Side-chain replacements in a nanobody modelled against a DnaB-like helicase domain

The surface covered by the nanobody was a largely helical patch, edged by loops, on the DnaB-like helicase N-terminal domain-containing protein of Escherichia. The structures were models, and every effect on binding described here is a prediction drawn from them, not a measurement.

Target sequence: MAEVSVLCAYEAEQAVLGGLMLENERWDEVVLILNPDDFYVAPHRAIFRAMSELAVNGQPLDLITLSEHLEHQGRLDVLGGFAYLAELSKNTPSAANIMAYAGIVVEKSVLRQLQATGNTLIADVAAPNATSRDVLDTAERRLFVLAQNRTLRERTEASLSSALDTVLQQLESVL

Starting nanobody (VHH): DVQLVESGGGLVQPGGSLRLSCAASESISDDDDMAWYRQGPGEQRELVAVIWDGVPPGYADSVKGRFTISRDNAKNMVYLLMSNLRPEDTAVYYCNRWEGEPWGQGTQVTVSS

Folding the sequences together gives this model.
């Protein structure tokens, strides 16, 4: 219980979801670095997936549209109902820092995956017939995957920022 | 093929209780969110309860306070404790992963008034 809650950014997760409901256009930036599985809180994962479904269909992510989407699917009640979605929107005053919050969610997600890898390593060492070769190979593979995924997210975010800077510089030079 | 085996259904009087069980033929991960659904006569399958990892379970409004979902990951079991049953709870009950496959045969619950 306690060690899992330390690796959860509950308020940051709420701020991302609330911010997306307030400023739907921020979806395009958030989805580049954040996947549903990065959310620790399972209802938050389901809400983010529902937002993805709406976004793919060109629909808004506001409180009313999101809640009707979930209700039509029969999922709204089990996710906390309209009241919880309203709470998310109400408790998020602005989407200005949404990317910073998304980064916190990602960071906690990576730390949870590292902790799981460590726990698996401890279990693999203790397993019957464990060999150092097999345990090392498995641990290296798991860590390589985690490192590769983090690098891809960092490159994607930097590429977007760099592209925006380039466009702004090009506009300035034409003037 | 992965199977989900529901059991524990039966005929009960209004106000009675039943505990439904769901056994998976393969291991279910601690990360898997599990759900109970039901389908009444002439109705579409509807979501009844979901057991989430790390947060309190969710319930349909129609069963809140009467049904309790639980799990035993060591045994790959999910349960639905149904109390204060009503005739409208009459349905075939299914378990599944949240938004998942496969579907079992279900277990019939009949609440006769």
């Amino acid at each position: 219980m306690a060690e899992v809650s330390v690796l959860c950014a509950y308020e940051a997760e709420q701020a991302v979801l609330g911010g997306l409901m307030l400023e739907n256009e921020r979806w395009d930036e958030v989805v580049l670095i954040l996947n549903p599985d990065d959310f620790y809180v399972a209802p938050h994962r389901a809400i983010f997936r529902a937002m993805s479904e709406l976004a793919v269909n060109g629909q808004p992510l506001d409180l009313i549209t999101l809640s009707e989407h979930l209700e039509h699917q029969g999922r709204l009640d089990v996710l906390g109902g309209f009241a919880y979605l309203a709470e998310l929107s109400k408790n998020t005053p602005s989407a200005a820092n949404i990317m910073a919050y998304a980064g916190i969610v990602v960071e906690k997600s990576v730390l949870r995956q590292l902790q799981a890898t460590g726990n698996t390593l401890i279990a693999d060492v203790a397993a019957p017939n464990a060999t150092s070769r097999d345990v090392l190979d498995t641990a290296e593979r798991r860590l390589f995957v985690l490192a590769q995924n983090r690098t891809l997210r960092e490159r994607t975010e930097a590429s977007l920022s760099s592209a925006l800077d380039t466009v702004l510089q090009q506009l300035e030079s034409v003037l | 093929d992965v199977q989900l085996v529901e059991s524990g259904g039966g005929l009960v009087q209004p106000g009675g209780s039943l505990r439904l069980s769901c056994a998976a033929s393969e291991s279910i991960s601690d990360d898997d969110d599990m759900a109970w659904y039901r389908q009444g006569p002439g109705e579409q399958r509807e979501l009844v309860a979901v057991i989430w990892d790390g947060v309190p379970p969710g319930y349909a409004d129609s069963v809140k306070g009467r049904f309790t979902i639980s799990r035993d990951n060591a045994k790959n079991m999910v349960y639905l404790l149904m109390s204060n049953l009503r005739p409208e709870d009459t349905a075939v009950y299914y378990c599944n992963r949240w938004e998942g496959e496969p579907w079992g045969q279900g277990t019939q619950v009949t609440v006769s008034s």

Residues are numbered sequentially along each chain, without an antibody numbering scheme. In the starting model, binder Trp52 of CDR2 lay against target Ala42, Pro43, Val78 and Leu79, while binder Leu47, Val50 and Trp98 also surrounded Val78. Binder Asp33 and Glu99 formed salt bridges with target Arg45 and Arg75, respectively. Each mutant was made from, and compared with, the best design up to that point, termed the parent sequence. All replacements were in the binder.

(1) The combination of p.Trp52Ile in CDR2 and p.Glu99Trp in CDR3 was strongly disfavored by the calculation. The mutant could not be placed reliably on the target. Isoleucine lacks the broad ring and hydrogen-bond donor of Trp52, which had bonded to the backbone of target Val78, and tryptophan cannot replace the charge of Glu99 opposite target Arg75. Either loss might have been responsible.

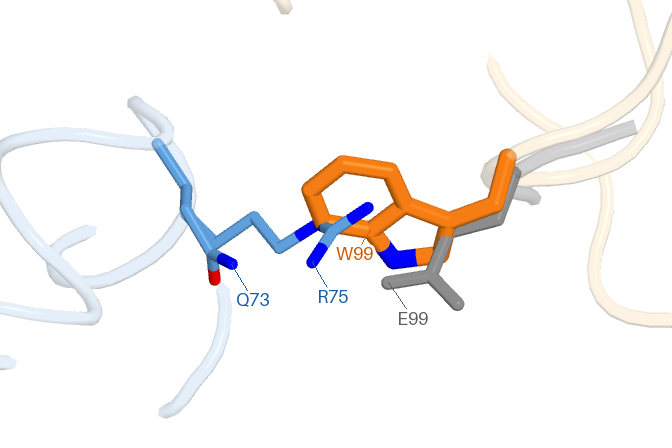
The p.Glu99Trp replacement, overlaid on the earlier pose near target Gln73 and Arg75, with the old side chain gray, the new one orange and target residues blue. Here and below, any dashes link polar atoms that lie close in one sampled model; a bond that most other predictions lack is treated as absent in the text.

(2) With p.Trp52Met and p.Glu99Tyr, predicted binding was much weaker, and the pose was again uncertain. Flexible methionine probably imitated the flat tryptophan ring poorly, while neutral tyrosine could form no salt bridge with target Arg75. The two effects could not be separated.

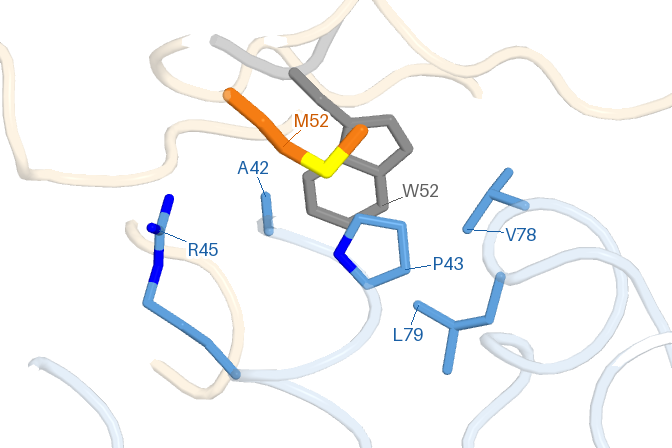
The p.Trp52Met replacement with target Ala42, Pro43, Arg45, Val78 and Leu79.

(3) The single CDR2 replacement p.Gly58Gln weakened predicted binding greatly. Gly58 had only grazed target Val78, yet the mutant yielded no dependable model of the complex. So slight a contact did not explain the result; glycine may have allowed a backbone shape or close approach that glutamine hindered.

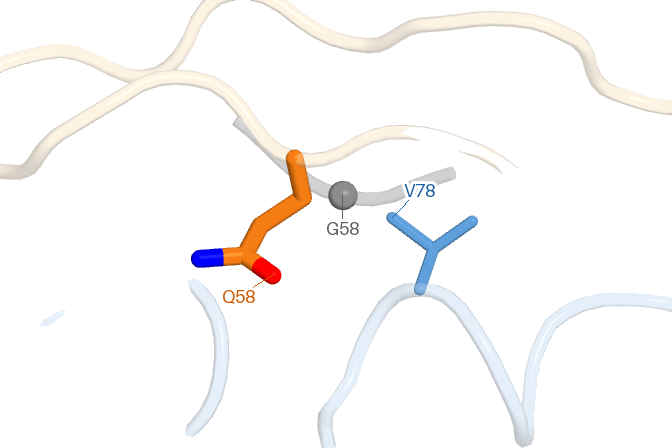
The p.Gly58Gln replacement beside target Val78.

(4) Predicted binding became stronger with p.Gly54Leu, also in CDR2. Glycine had scarcely reached target Tyr40, whereas leucine rested against both Tyr40 and Cys8. These loop residues presumably offered unused nonpolar surface that a hydrophobic side chain could cover. This mutant became the parent sequence.

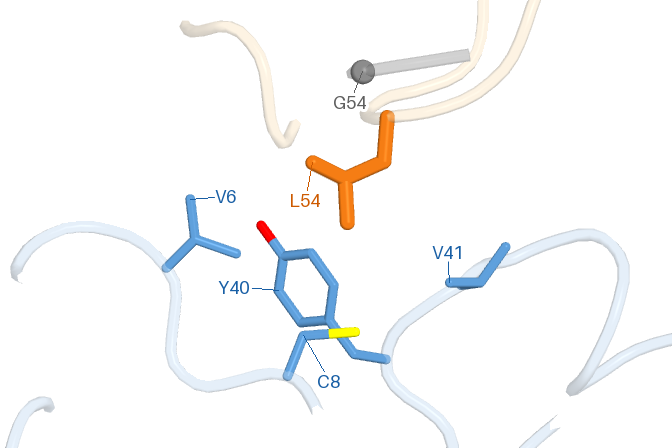
The p.Gly54Leu replacement with target Val6, Cys8, Tyr40 and Val41, the old binder overlaid on the new pose.

(5) The calculation heavily disfavored p.Gly58Asn. As with glutamine, a marginal contact with target Val78 gave way to an unreliable pose. Shortening the amide side chain thus did not help, perhaps because a polar amide suited this nonpolar neighbor no better than before.

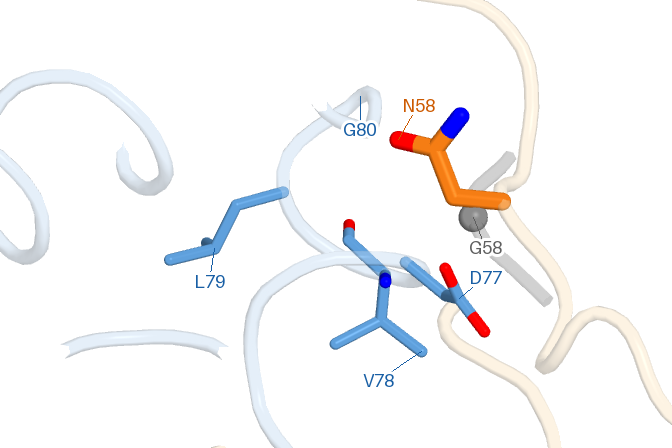
The p.Gly58Asn replacement near target Asp77, Val78, Leu79 and Gly80.

(6) Pairing p.Val55Asp with p.Gly58Ala in CDR2 gave far weaker predicted binding. No trustworthy pose emerged. In the parent sequence, Val55 had touched target Tyr10 and Pro43, where a carboxylate would likely lose water without finding a complementary charge. Whether the small alanine near target Val78 added to the penalty remained unknown.

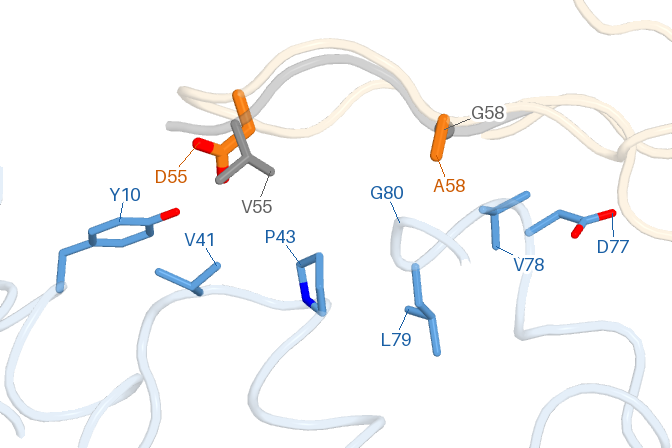
The p.Val55Asp and p.Gly58Ala replacements overlaid on the earlier pose, with target Tyr10, Pro43 and Val78 among the residues drawn.

(7) On its own, p.Trp52Ile was strongly disfavored by the calculation. The binding arrangement became uncertain even though binder Glu99 was intact. Hydrophobicity alone therefore seemed insufficient here: tryptophan spanned target Ala42, Pro43, Val78 and Leu79 and also hydrogen-bonded to the Val78 backbone, a combination that isoleucine could not supply.

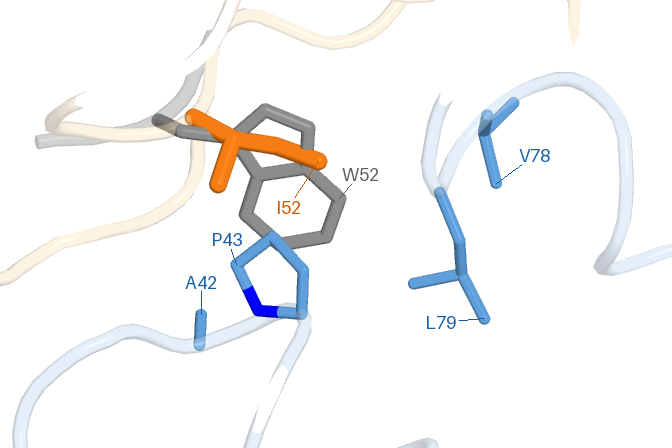
The p.Trp52Ile replacement with target Ala42, Pro43, Val78 and Leu79.

(8) For the mutant carrying p.Trp52Leu and p.Gly58Arg, predicted binding fell steeply. The complex could not be modelled with confidence. Leucine shared the shortcomings of isoleucine, and arginine put a long, charged side chain where glycine had skimmed target Val78. Earlier single replacements suggested that either could have been enough.

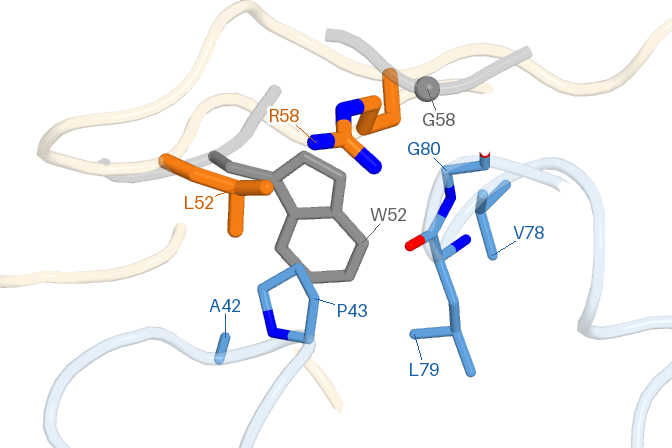
The p.Trp52Leu and p.Gly58Arg replacements with target Ala42, Pro43, Val78, Leu79 and Gly80.

(9) Together, p.Tyr59Phe in CDR2 and p.Trp98Asp in CDR3 made predicted binding much weaker. Phe59, like the tyrosine, only brushed target Asp77 and Val78. Trp98, however, had lain against target Arg75, Val78 and Leu79, and aspartate kept no stable contact. Binder Trp52 also lost its hydrogen bond to Val78, which a new bond from binder Asp31 to target Tyr40 apparently did not offset. Removal of the Trp98 ring was the likelier cause, although it was not tested alone.

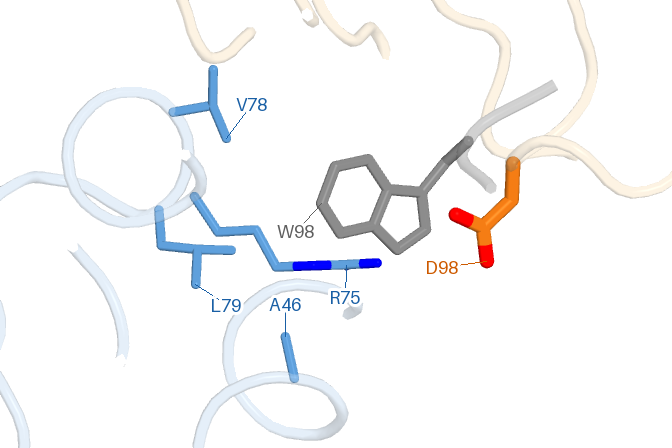
The p.Trp98Asp replacement with target Ala46, Arg75, Val78 and Leu79.

(10) The calculation favored p.Val55Phe. Whereas valine had met target Tyr10 and Pro43, phenylalanine exchanged the Tyr10 contact for Val41, Leu79, Gly80 and Tyr84 while keeping Pro43. The larger ring probably filled this mostly nonpolar site more completely. In the framework, binder Lys64 gained a salt bridge with target Asp77, and binder Asp61 no longer nestled against that residue. Phe55 joined Leu54 in the parent sequence.

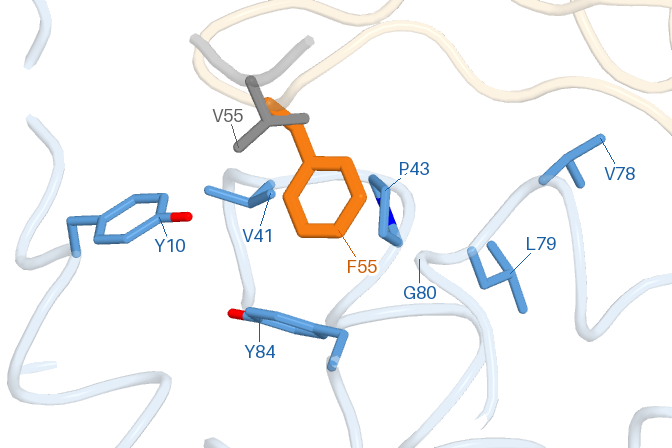
The p.Val55Phe replacement with target Tyr10, Val41, Pro43, Val78, Leu79, Gly80 and Tyr84.

(11) Predicted binding was essentially unchanged by p.Tyr59His. Both rings made only glancing contact with target Asp77 and Val78, suggesting that this position contributed little. Tyr59 was retained.

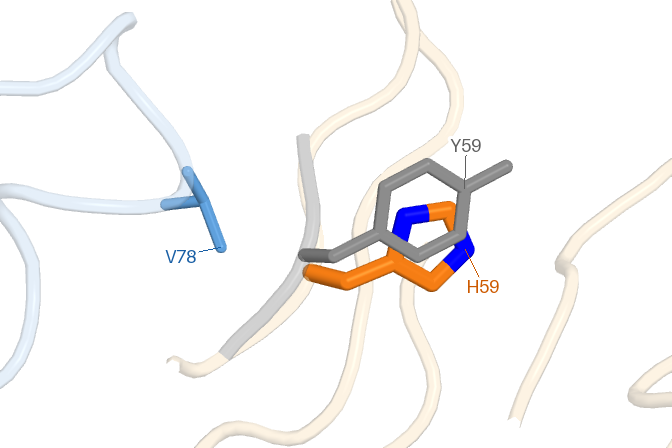
The p.Tyr59His replacement beside target Val78.

(12) A large drop in predicted binding followed p.Phe55Asp. Aspartate hardly reached target Val41 and Pro43, and the contacts with Leu79, Gly80 and Tyr84 disappeared. Binder Trp52, Asp53 and Leu54 also lost their packing with target Val78, Tyr40 and Cys8, respectively, although binder Asp61 settled against Asp77 again. A short, charged side chain in this nonpolar site appeared to loosen the surrounding loop.

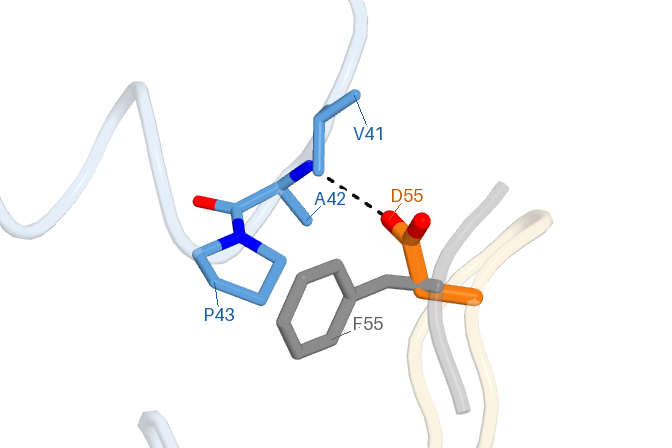
The p.Phe55Asp replacement with target Val41, Ala42 and Pro43, the old binder overlaid on the new pose.

(13) The calculation was largely indifferent to p.Asp31Leu in CDR1 combined with p.Tyr59Leu. Leu31 gave up the faint contact of aspartate with target Tyr40, and Leu59 remained at the margin of target Asp77 and Val78. The packing of binder Asp53 with Tyr40 and the salt bridge from binder Lys64 to Asp77 were both lost, so neither seemed essential. The parent sequence was kept.

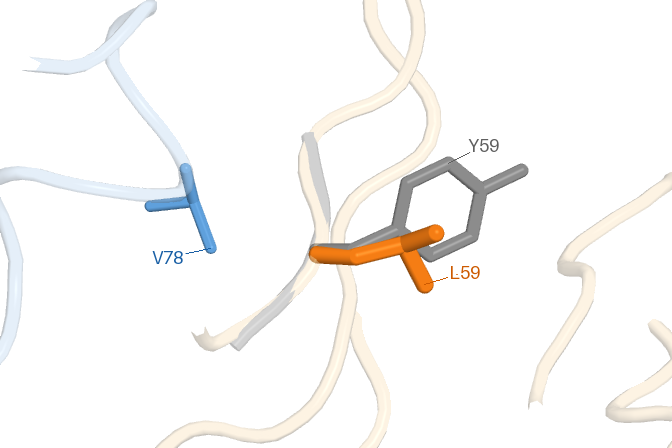
The p.Tyr59Leu replacement beside target Val78.

(14) Introducing p.Asp33Trp in CDR1 alongside p.Glu99Trp was strongly disfavored by the calculation. No credible pose was obtained. The acidic partners of target Arg45 and Arg75 had both been exchanged for bulky, neutral rings. Lost charge pairing, crowding or both could account for this, and the share of each position was unresolved.

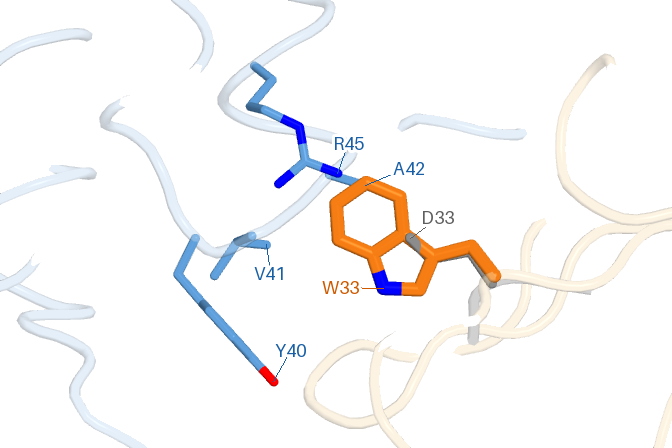
The p.Asp33Trp replacement overlaid on the earlier pose, with target Tyr40, Val41, Ala42 and Arg45.

(15) With p.Val50Trp in CDR2, predicted binding was far weaker. Tryptophan still contacted target Val78, as valine had, but framework Leu47 no longer did. Binder Asp61 lost its backbone hydrogen bond with target Asp77, and binder Lys64 its salt bridge to the same residue. The large ring probably wedged the framework away from the target.

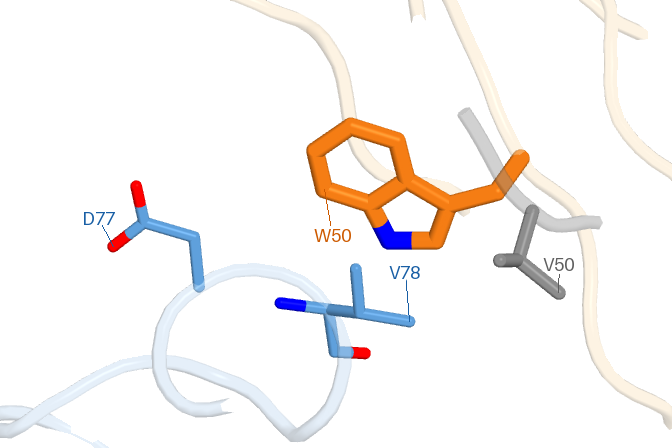
The p.Val50Trp replacement with target Asp77 and Val78.

(16) The CDR2 pair p.Val50Ala and p.Asp53Ser strengthened predicted binding. Alanine made only light contact with target Val78, while serine preserved the hydrogen bond and packing of aspartate with target Tyr40. The gains lay elsewhere: binder Asp31 hydrogen-bonded to Tyr40, binder Asp33 came against target Ala42, and binder Glu99 added a salt bridge with target Arg49. Smaller side chains may have let the nanobody seat more closely, but neither replacement could be credited alone. Both entered the parent sequence.

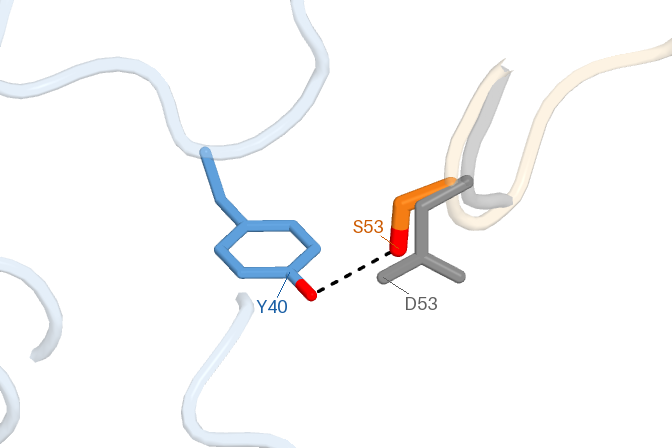
The p.Asp53Ser replacement beside target Tyr40.

(17) Predicted binding was weaker when p.Phe55Trp accompanied p.Gly58Tyr. Trp55 kept target Val41, Pro43 and Tyr84 but missed Leu79 and Gly80. Tyr58 lay against target Asp77 and Val78 and hydrogen-bonded to Asp77, so this position could accommodate a side chain in the model. Binder Asp31 gained packing with target Tyr40, and binder Trp98 with Ala42 and Ala46. However, binder Asp33 left Ala42, and binder Trp52 lost both Pro43 and its hydrogen bond to Val78. The added bulk of one or both rings may have shifted Trp52, at a cost exceeding the gains.

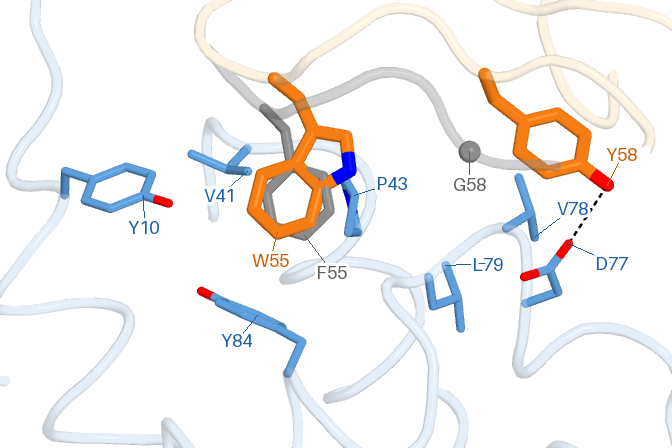
The p.Phe55Trp and p.Gly58Tyr replacements with target Tyr10, Val41, Pro43, Asp77, Val78, Leu79 and Tyr84.

The best design overall was mutant 16, carrying p.Val50Ala, p.Asp53Ser, p.Gly54Leu and p.Val55Phe. Its interface was modelled with confidence, and its predicted binding was much stronger than that of the starting nanobody.

Final sequence: DVQLVESGGGLVQPGGSLRLSCAASESISDDDDMAWYRQGPGEQRELVAAIWSLFPPGYADSVKGRFTISRDNAKNMVYLLMSNLRPEDTAVYYCNRWEGEPWGQGTQVTVSS

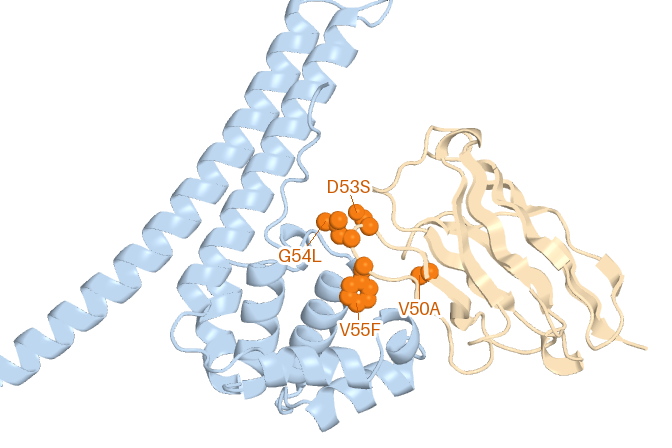
The final complex, with the target pale blue, the binder pale orange and the side chains differing from the start shown as orange spheres.

The predictions favored a hydrophobic center built on binder Trp52, spanning target Ala42, Pro43, Val78 and Leu79 and bonding to the Val78 backbone. This was extended by Leu54 against target Cys8 and Tyr40, and by Phe55 between target Pro43, Leu79 and Tyr84. On less direct evidence, they favored Trp98 against target Arg75 and Leu79, acidic residues at 33 and 99 facing target Arg45, Arg49 and Arg75, and a small residue at 50 together with serine at 53 beside target Tyr40. Position 59 appeared tolerant. The calculation argued against aliphatic substitutes for Trp52, aspartate at 55 and bulk at 50, and no mutant that replaced Gly58 matched its parent sequence.